User: How can a nanobody grip a mostly helical surface where oily side chains lie among acidic ones that are costly to take out of water? The target is PqqD, a peptide chaperone of pyrroloquinoline quinone biosynthesis from Hyphomicrobiales.

Target: MTGIADDVVPKFPHGVRFREDKARGTFILVAPERIFQADEVSVEILKRIDGKTRFDDLLAALAFVFTADLSVIRPDVESFLLDLQGKQMVEL

Starting binder: QLQLVESGGGLVQAGGSMRLSCAASRNIYLYTVGWHRQAPGKQRELVAKILLEDTDYADSVKGRFTISRDNTKNTVYLQMNSLKVEDTAVYYCAARLGGMYRAYWGQGTQVTVSS

In silico complex, binder last:
Amino acid sequence: MTGIADDVVPKFPHGVRFREDKARGTFILVAPERIFQADEVSVEILKRIDGKTRFDDLLAALAFVFTADLSVIRPDVESFLLDLQGKQMVEL
Amino acid sequence: QLQLVESGGGLVQAGGSMRLSCAASRNIYLYTVGWHRQAPGKQRELVAKILLEDTDYADSVKGRFTISRDNTKNTVYLQMNSLKVEDTAVYYCAARLGGMYRAYWGQGTQVTVSS
Repeated sequence: MTGIADDVVPKFPHGVRFREDKARGTFILVAPERIFQADEVSVEILKRIDGKTRFDDLLAALAFVFTADLSVIRPDVESFLLDLQGKQMVEL
Repeated sequence: QLQLVESGGGLVQAGGSMRLSCAASRNIYLYTVGWHRQAPGKQRELVAKILLEDTDYADSVKGRFTISRDNTKNTVYLQMNSLKVEDTAVYYCAARLGGMYRAYWGQGTQVTVSS
């Protein structure tokens, strides 16, 4: 039942940053006590967390990237962000 | 909360075929979904995984097993052909979204291949 409102603007908290791991050619989300390895899907979501983009606009961009309907991807993107929120790796 | 339920296991003769299903309680389109198996006395091993349209298989099952998904039913399948006695195991479905440390696991379904 609970989701993310369309007008929420996700952002990274202080001390959390998304960056390329050039040694491995992959992307990571770095926090004080953990490193999150980003797969292909995670990279597309995380690179759009800039503290300026509304959740509905973020979803629209992802629907285009994944060539999928918003209704198909919304629950997954919500689950991803809510899990990161619970780990204090994103603010919503 | 995401729940996964495996079905389709049972007893099958060597050389036979069987299809396992992993039904998710909601849409898991962006999840990496994998089938793992654990034979008695052995470690659990990845058998096959799917993310979007990309699939990957353990060497021991290549050419015999096929993973697929039906997003309209929130279900991932494992088609197992040319079954061997050594394929006997409990098969588990697992789903992981991105870099989450914890995967969601099903309860498992027994596959027994008799000679």

Model: In general, it must fit the oily patches while leaving each charge solvated or paired. All structures and outcomes here are computed, not measured. Numbering is sequential along each chain, and mutations are always in the binder.

User: Met100 in CDR3 rests against the target's Asp83. After Met100Trp, is binding more or less avid?

Model: More avid, the predictions say, so this variant becomes the reference, our basis for further mutations and comparisons. Trp100 reaches the target's Phe36, Ala38, Ser42, Leu46, Phe80, Leu84 and Lys87. Its broad ring probably fills a largely hydrophobic pocket.

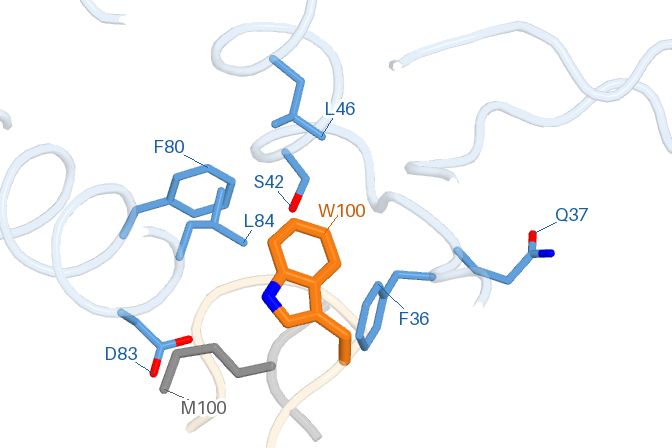
Met100Trp, with the old side chain gray, the new one orange, and target residues including Phe36, Phe80 and Leu84 blue. These views use one predicted model apiece and draw its polar contacts as dashes; the text goes by what most predictions agree on, which may be fewer bonds.

User: Leu30 in CDR1 touches the target's Val41, Phe66, Ile73 and Asp76. Which way, if any, does Leu30Tyr move binding?

Model: Sharply downward in the prediction, with no reliable pose. The larger ring may not fit the way this reference sits.

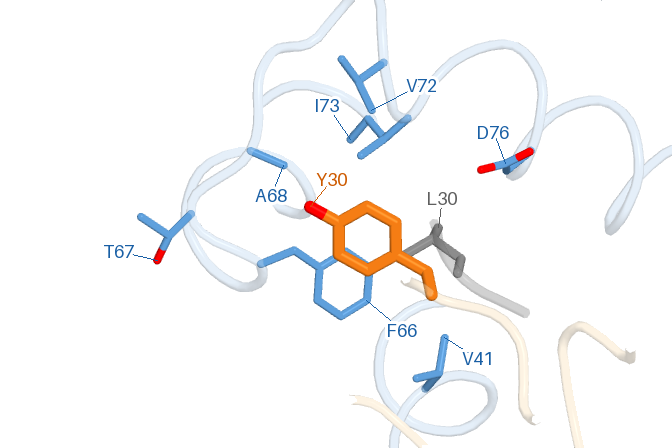
Leu30Tyr beside target Val41, Phe66 and Ile73.

User: Leu97 lies against the target's Ser79 and Phe80. Does Leu97Met make a weaker binder?

Model: Yes, it is predicted to be weaker. Methionine keeps Phe80 and trades Ser79 for the target's Asp76, while Trp100 loses target Ser42. Although Gly98 gains a backbone hydrogen bond to target Asp39, branched leucine may seat the loop better.

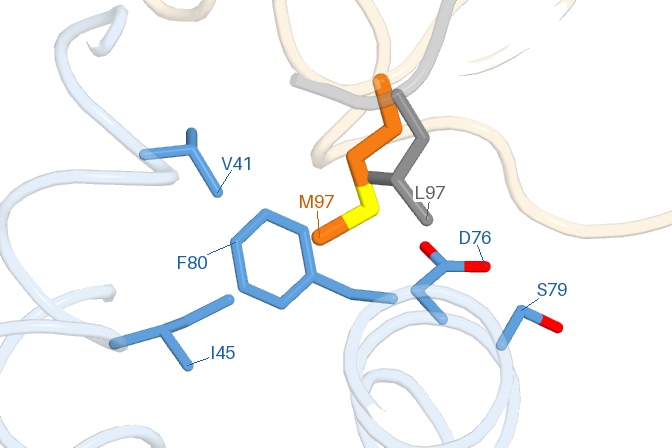
Leu97Met beside target Asp76, Ser79 and Phe80.

User: In the reference, Tyr101 touches the target's Asp83. Is binding tighter or looser after Tyr101Pro?

Model: Looser, as modelled. Proline makes no steady contact, and Trp100 loses the target's Ser42 and Phe80. A constrained backbone may misalign the neighbouring tryptophan.

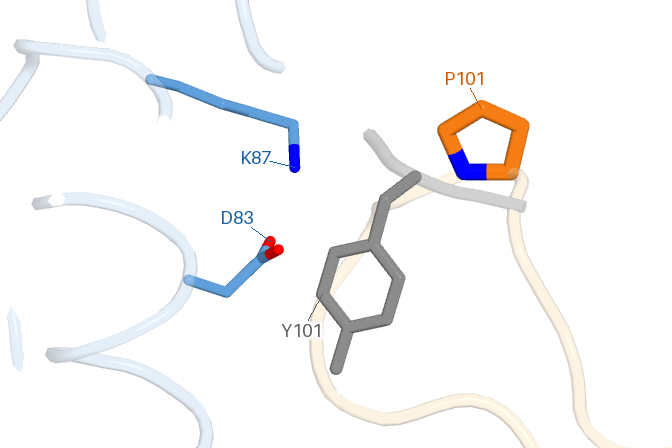
Tyr101Pro near target Asp83 and Lys87.

User: Where does Leu30Arg send binding, given leucine's contacts with target Val41, Phe66 and Ile73?

Model: Far downward, by prediction. No dependable pose emerges, plausibly because burying a charge among those oily residues is expensive.

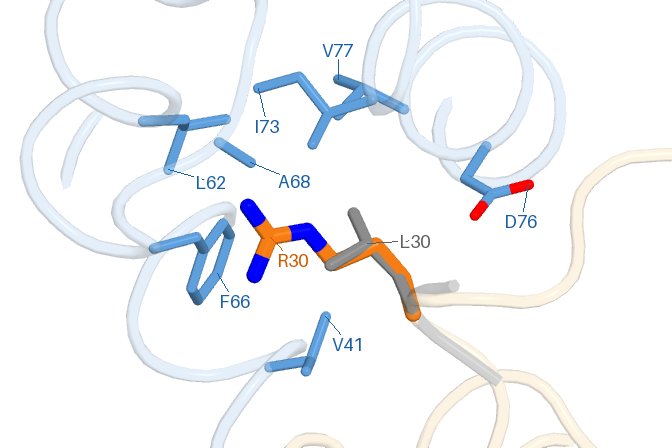
Leu30Arg, laid onto the reference pose, near target Val41, Phe66 and Ile73.

User: Does Leu30Val, at that same patch, weaken the binder?

Model: Yes, the computed loss is large, and the binder has no convincing placement. Valine is hydrophobic but may be too short to span the patch.

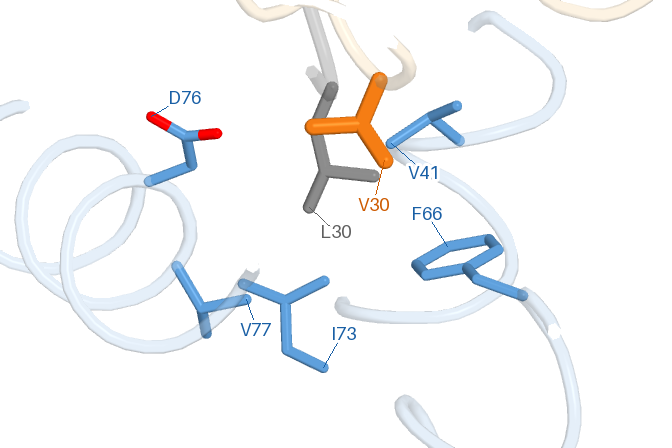
Leu30Val beside target Val41, Phe66 and Ile73.

User: Tyr31 leans on the target's Asp76. Does Tyr31Thr bind more or less avidly?

Model: Much less avidly in the model, with no trustworthy pose. Threonine probably cannot replace the ring's reach toward Asp76.

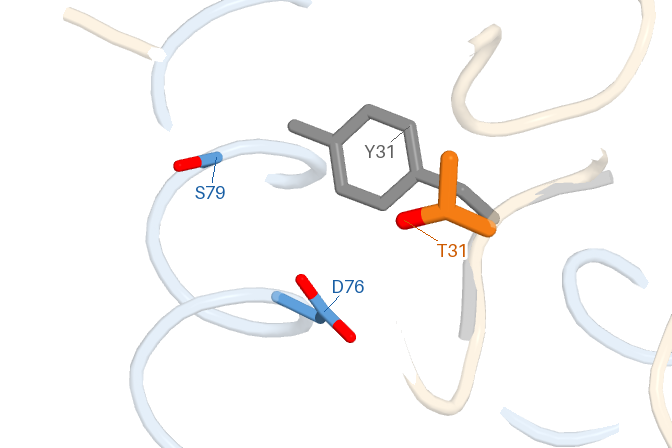
Tyr31Thr near target Asp76 and Ser79.

User: Leu51 in CDR2 meets the target's Asp39 and Val41. In what direction does Leu51Met move binding?

Model: Downward, as predicted. Methionine keeps Val41 but shifts to target Glu40. The binder's Leu30, Leu97 and Trp100 also lose contacts, suggesting that the altered shape disturbs the wider fit.

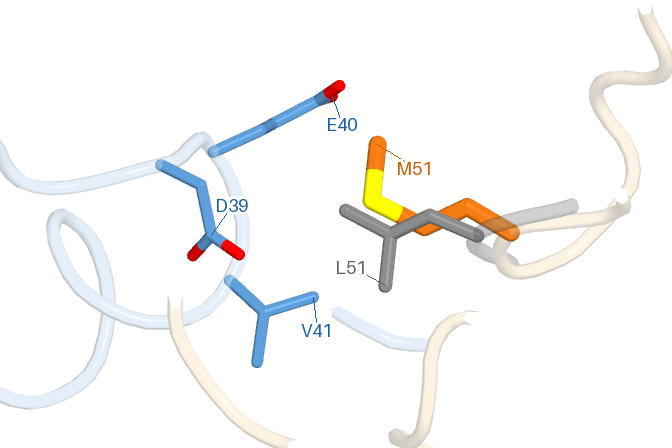
Leu51Met beside target Asp39, Glu40 and Val41.

User: Gly98 only grazes the target's Asp39, Ser42 and Phe80. Is Gly98Leu a weaker binder?

Model: Far weaker, according to the calculation, and its pose is uncertain. The loop may pass too close to the target to admit a bulky side chain.

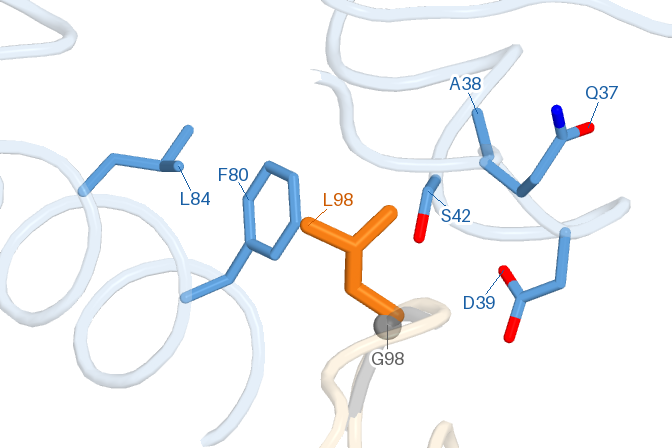
Gly98Leu near target Asp39, Ser42 and Phe80.

User: Tyr29 touches the target's Ala68, Val72 and Ile73 and hydrogen-bonds to its Phe66 backbone. Does Tyr29Asn tighten or loosen binding?

Model: It is expected to loosen it. Asparagine merely brushes target Val72 and Asp76, and Leu30 loses its backbone hydrogen bond to Asp76. The ring probably helps seat CDR1 in this pose.

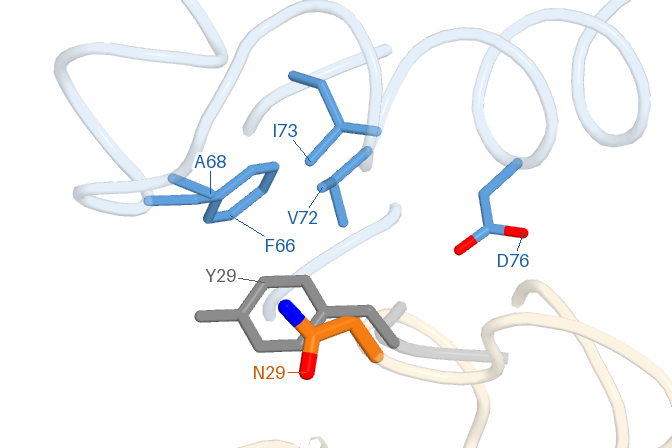
Tyr29Asn beside target Phe66, Val72 and Ile73.

User: Trp100 occupies the pocket around target Phe36 and Phe80. Which way does Trp100Phe take binding?

Model: Predicted binding falls. Phenylalanine keeps both aromatic partners and adds the target's Leu29, but loses its Ala38, Ser42 and Lys87. The smaller ring seems to fill the pocket less completely.

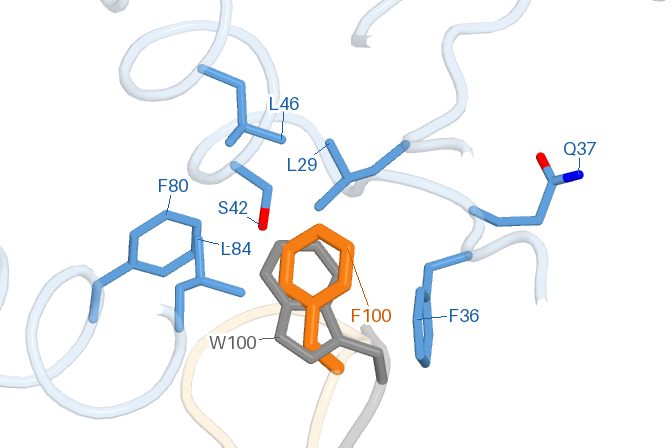
Trp100Phe among target Leu29, Phe36, Leu46 and Phe80.

User: Ile28 has only glancing contact with target Asp76. Does Ile28Asn weaken binding?

Model: Yes, severely in the prediction, leaving no reliable pose. Its target contact does not explain this; isoleucine may instead support the shape of CDR1.

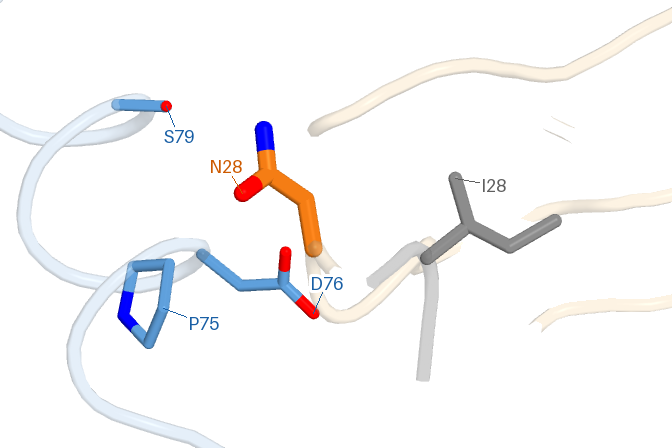
Ile28Asn, laid onto the reference pose, near target Pro75, Asp76 and Ser79.

User: Back at Tyr101, against target Asp83, is binding more or less avid after Tyr101Ile?

Model: Apparently neither; predicted binding is about the same, and the reference stays. Isoleucine keeps Asp83 and adds target Phe80, perhaps offset by Leu97 losing target Ser79 and Trp100 losing target Lys87.

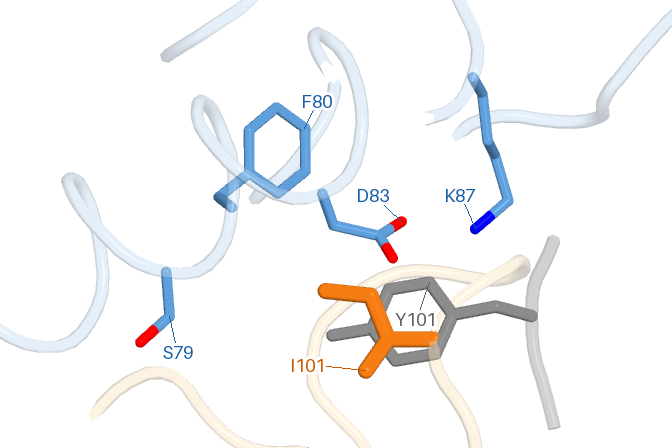
Tyr101Ile beside target Phe80 and Asp83.

User: Gly98 skims the target's acidic Asp39. How does Gly98Arg shift binding?

Model: Steeply downward, as computed, with no credible placement. As with leucine, crowding or lost backbone freedom is the likely cause, outweighing any charge attraction.

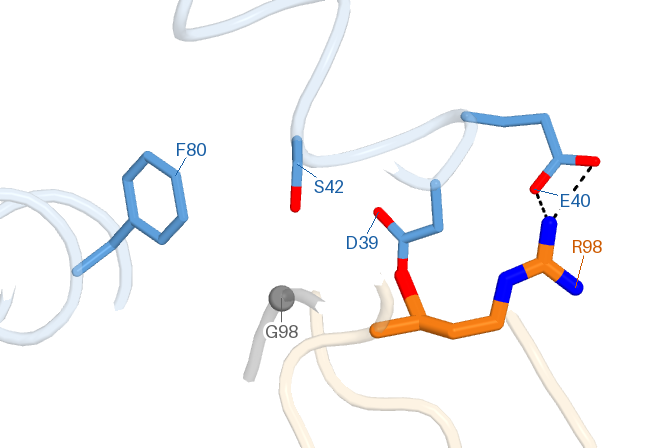
Gly98Arg near target Asp39, Glu40 and Ser42.

User: Tyr101Gly removes the ring that touches target Asp83. Is the binder weaker?

Model: It is predicted to be stronger, in fact, and becomes the reference, carrying Trp100 and Gly101. Glycine has no steady contact, Trp100 loses target Lys87, and hydrogen bonds from Asn27 and Leu30 to the target disappear. The contacts do not explain the gain, though a more flexible CDR3 might.

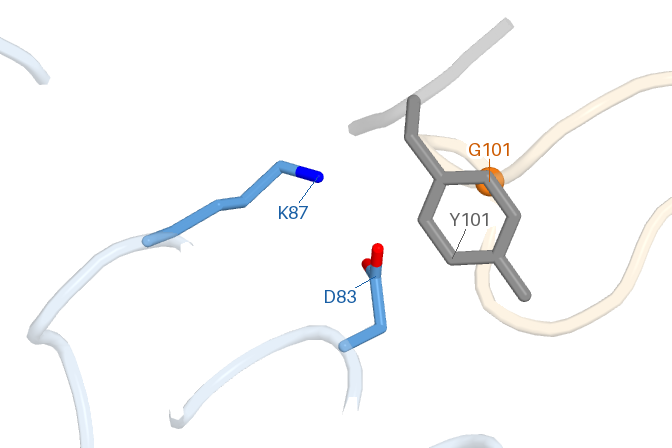
Tyr101Gly near target Asp83 and Lys87.

User: Leu30 still touches target Val41, Phe66, Ile73 and Asp76. Does Leu30Phe bind more or less tightly than this new reference?

Model: Less tightly, the model suggests. Phenylalanine keeps those partners, adds target Val77 and restores the backbone hydrogen bond to Asp76. Those additions do not account for the loss, which may reflect a strained fit.

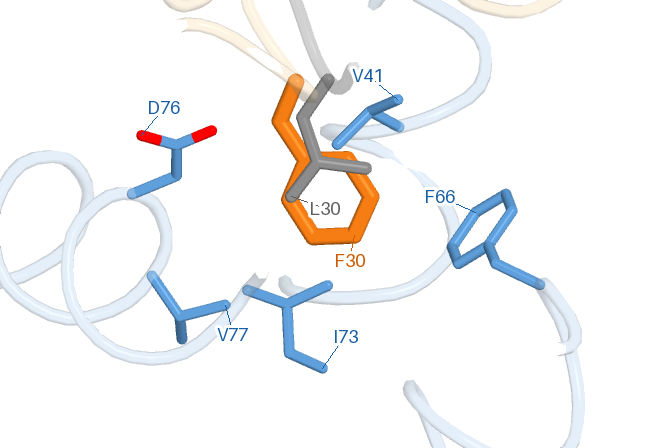
Leu30Phe among target Val41, Phe66, Ile73 and Val77.

User: And in what direction does Leu30Tyr, replacing that same leucine, move binding with Gly101 present?

Model: Strongly upward in the prediction, making this the reference. Tyr30 touches only target Val41 and Phe66. Tyr31 gains a hydrogen bond to target Asp76, Arg26 meets target Val72, and Leu97 moves from target Phe80 to Val41, while Tyr29 loses its bond to Phe66. The binder appears to settle differently. The same mutation fares very badly alongside Tyr101, so Gly101 may permit an arrangement that accommodates the ring and its hydroxyl.

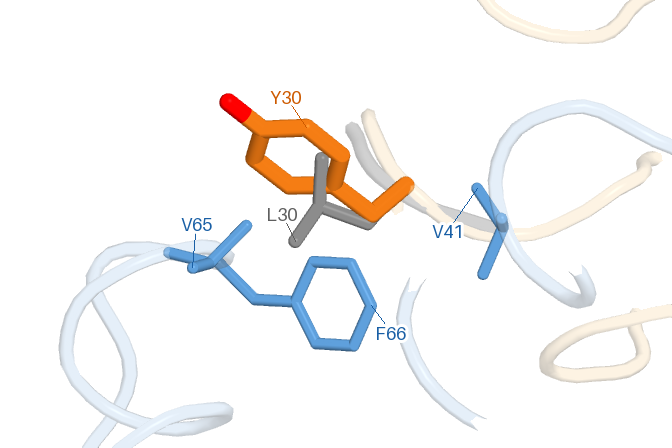
Leu30Tyr, with the old binder laid onto the new pose, near target Val41, Val65 and Phe66.

User: Which variant is best overall?

Model: The one combining Leu30Tyr, Met100Trp and Tyr101Gly. It is predicted to bind far better than the start, with a confidently modelled interface.

Its sequence is: QLQLVESGGGLVQAGGSMRLSCAASRNIYYYTVGWHRQAPGKQRELVAKILLEDTDYADSVKGRFTISRDNTKNTVYLQMNSLKVEDTAVYYCAARLGGWGRAYWGQGTQVTVSS

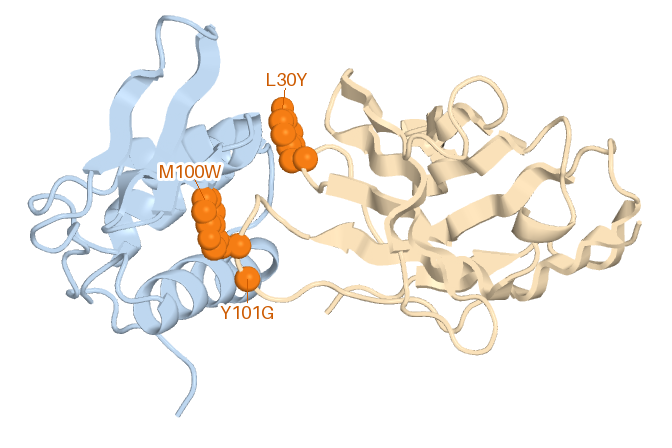
The final complex, with the target pale blue, the binder pale orange and side chains differing from the start as orange spheres.

User: So what does this target want from a binder?

Model: The predictions favor aromatic side chains on its oily patches: Trp100 in the pocket lined by target Phe36, Phe80 and Leu84, and Tyr30 against target Val41 and Phe66, provided Gly101 accompanies it. With Tyr101, leucine is the best residue tried at position 30.

In the final model, the target's acids also find polar partners. Its Asp76 forms salt bridges with binder Arg26 and Arg102 and hydrogen bonds with Tyr31 and Tyr104, though of these only Tyr31 is tested by mutation. Its Asp39 and Asp83 bond to the binder's backbone at Gly99 and Gly101, respectively.

The predictions also favor keeping the binder's hydrophobic Ile28, aromatic Tyr29 and Tyr31, and branched Leu51 and Leu97. They disfavor bulk at 98, proline at 101, a smaller ring at 100, and arginine, valine or phenylalanine at 30.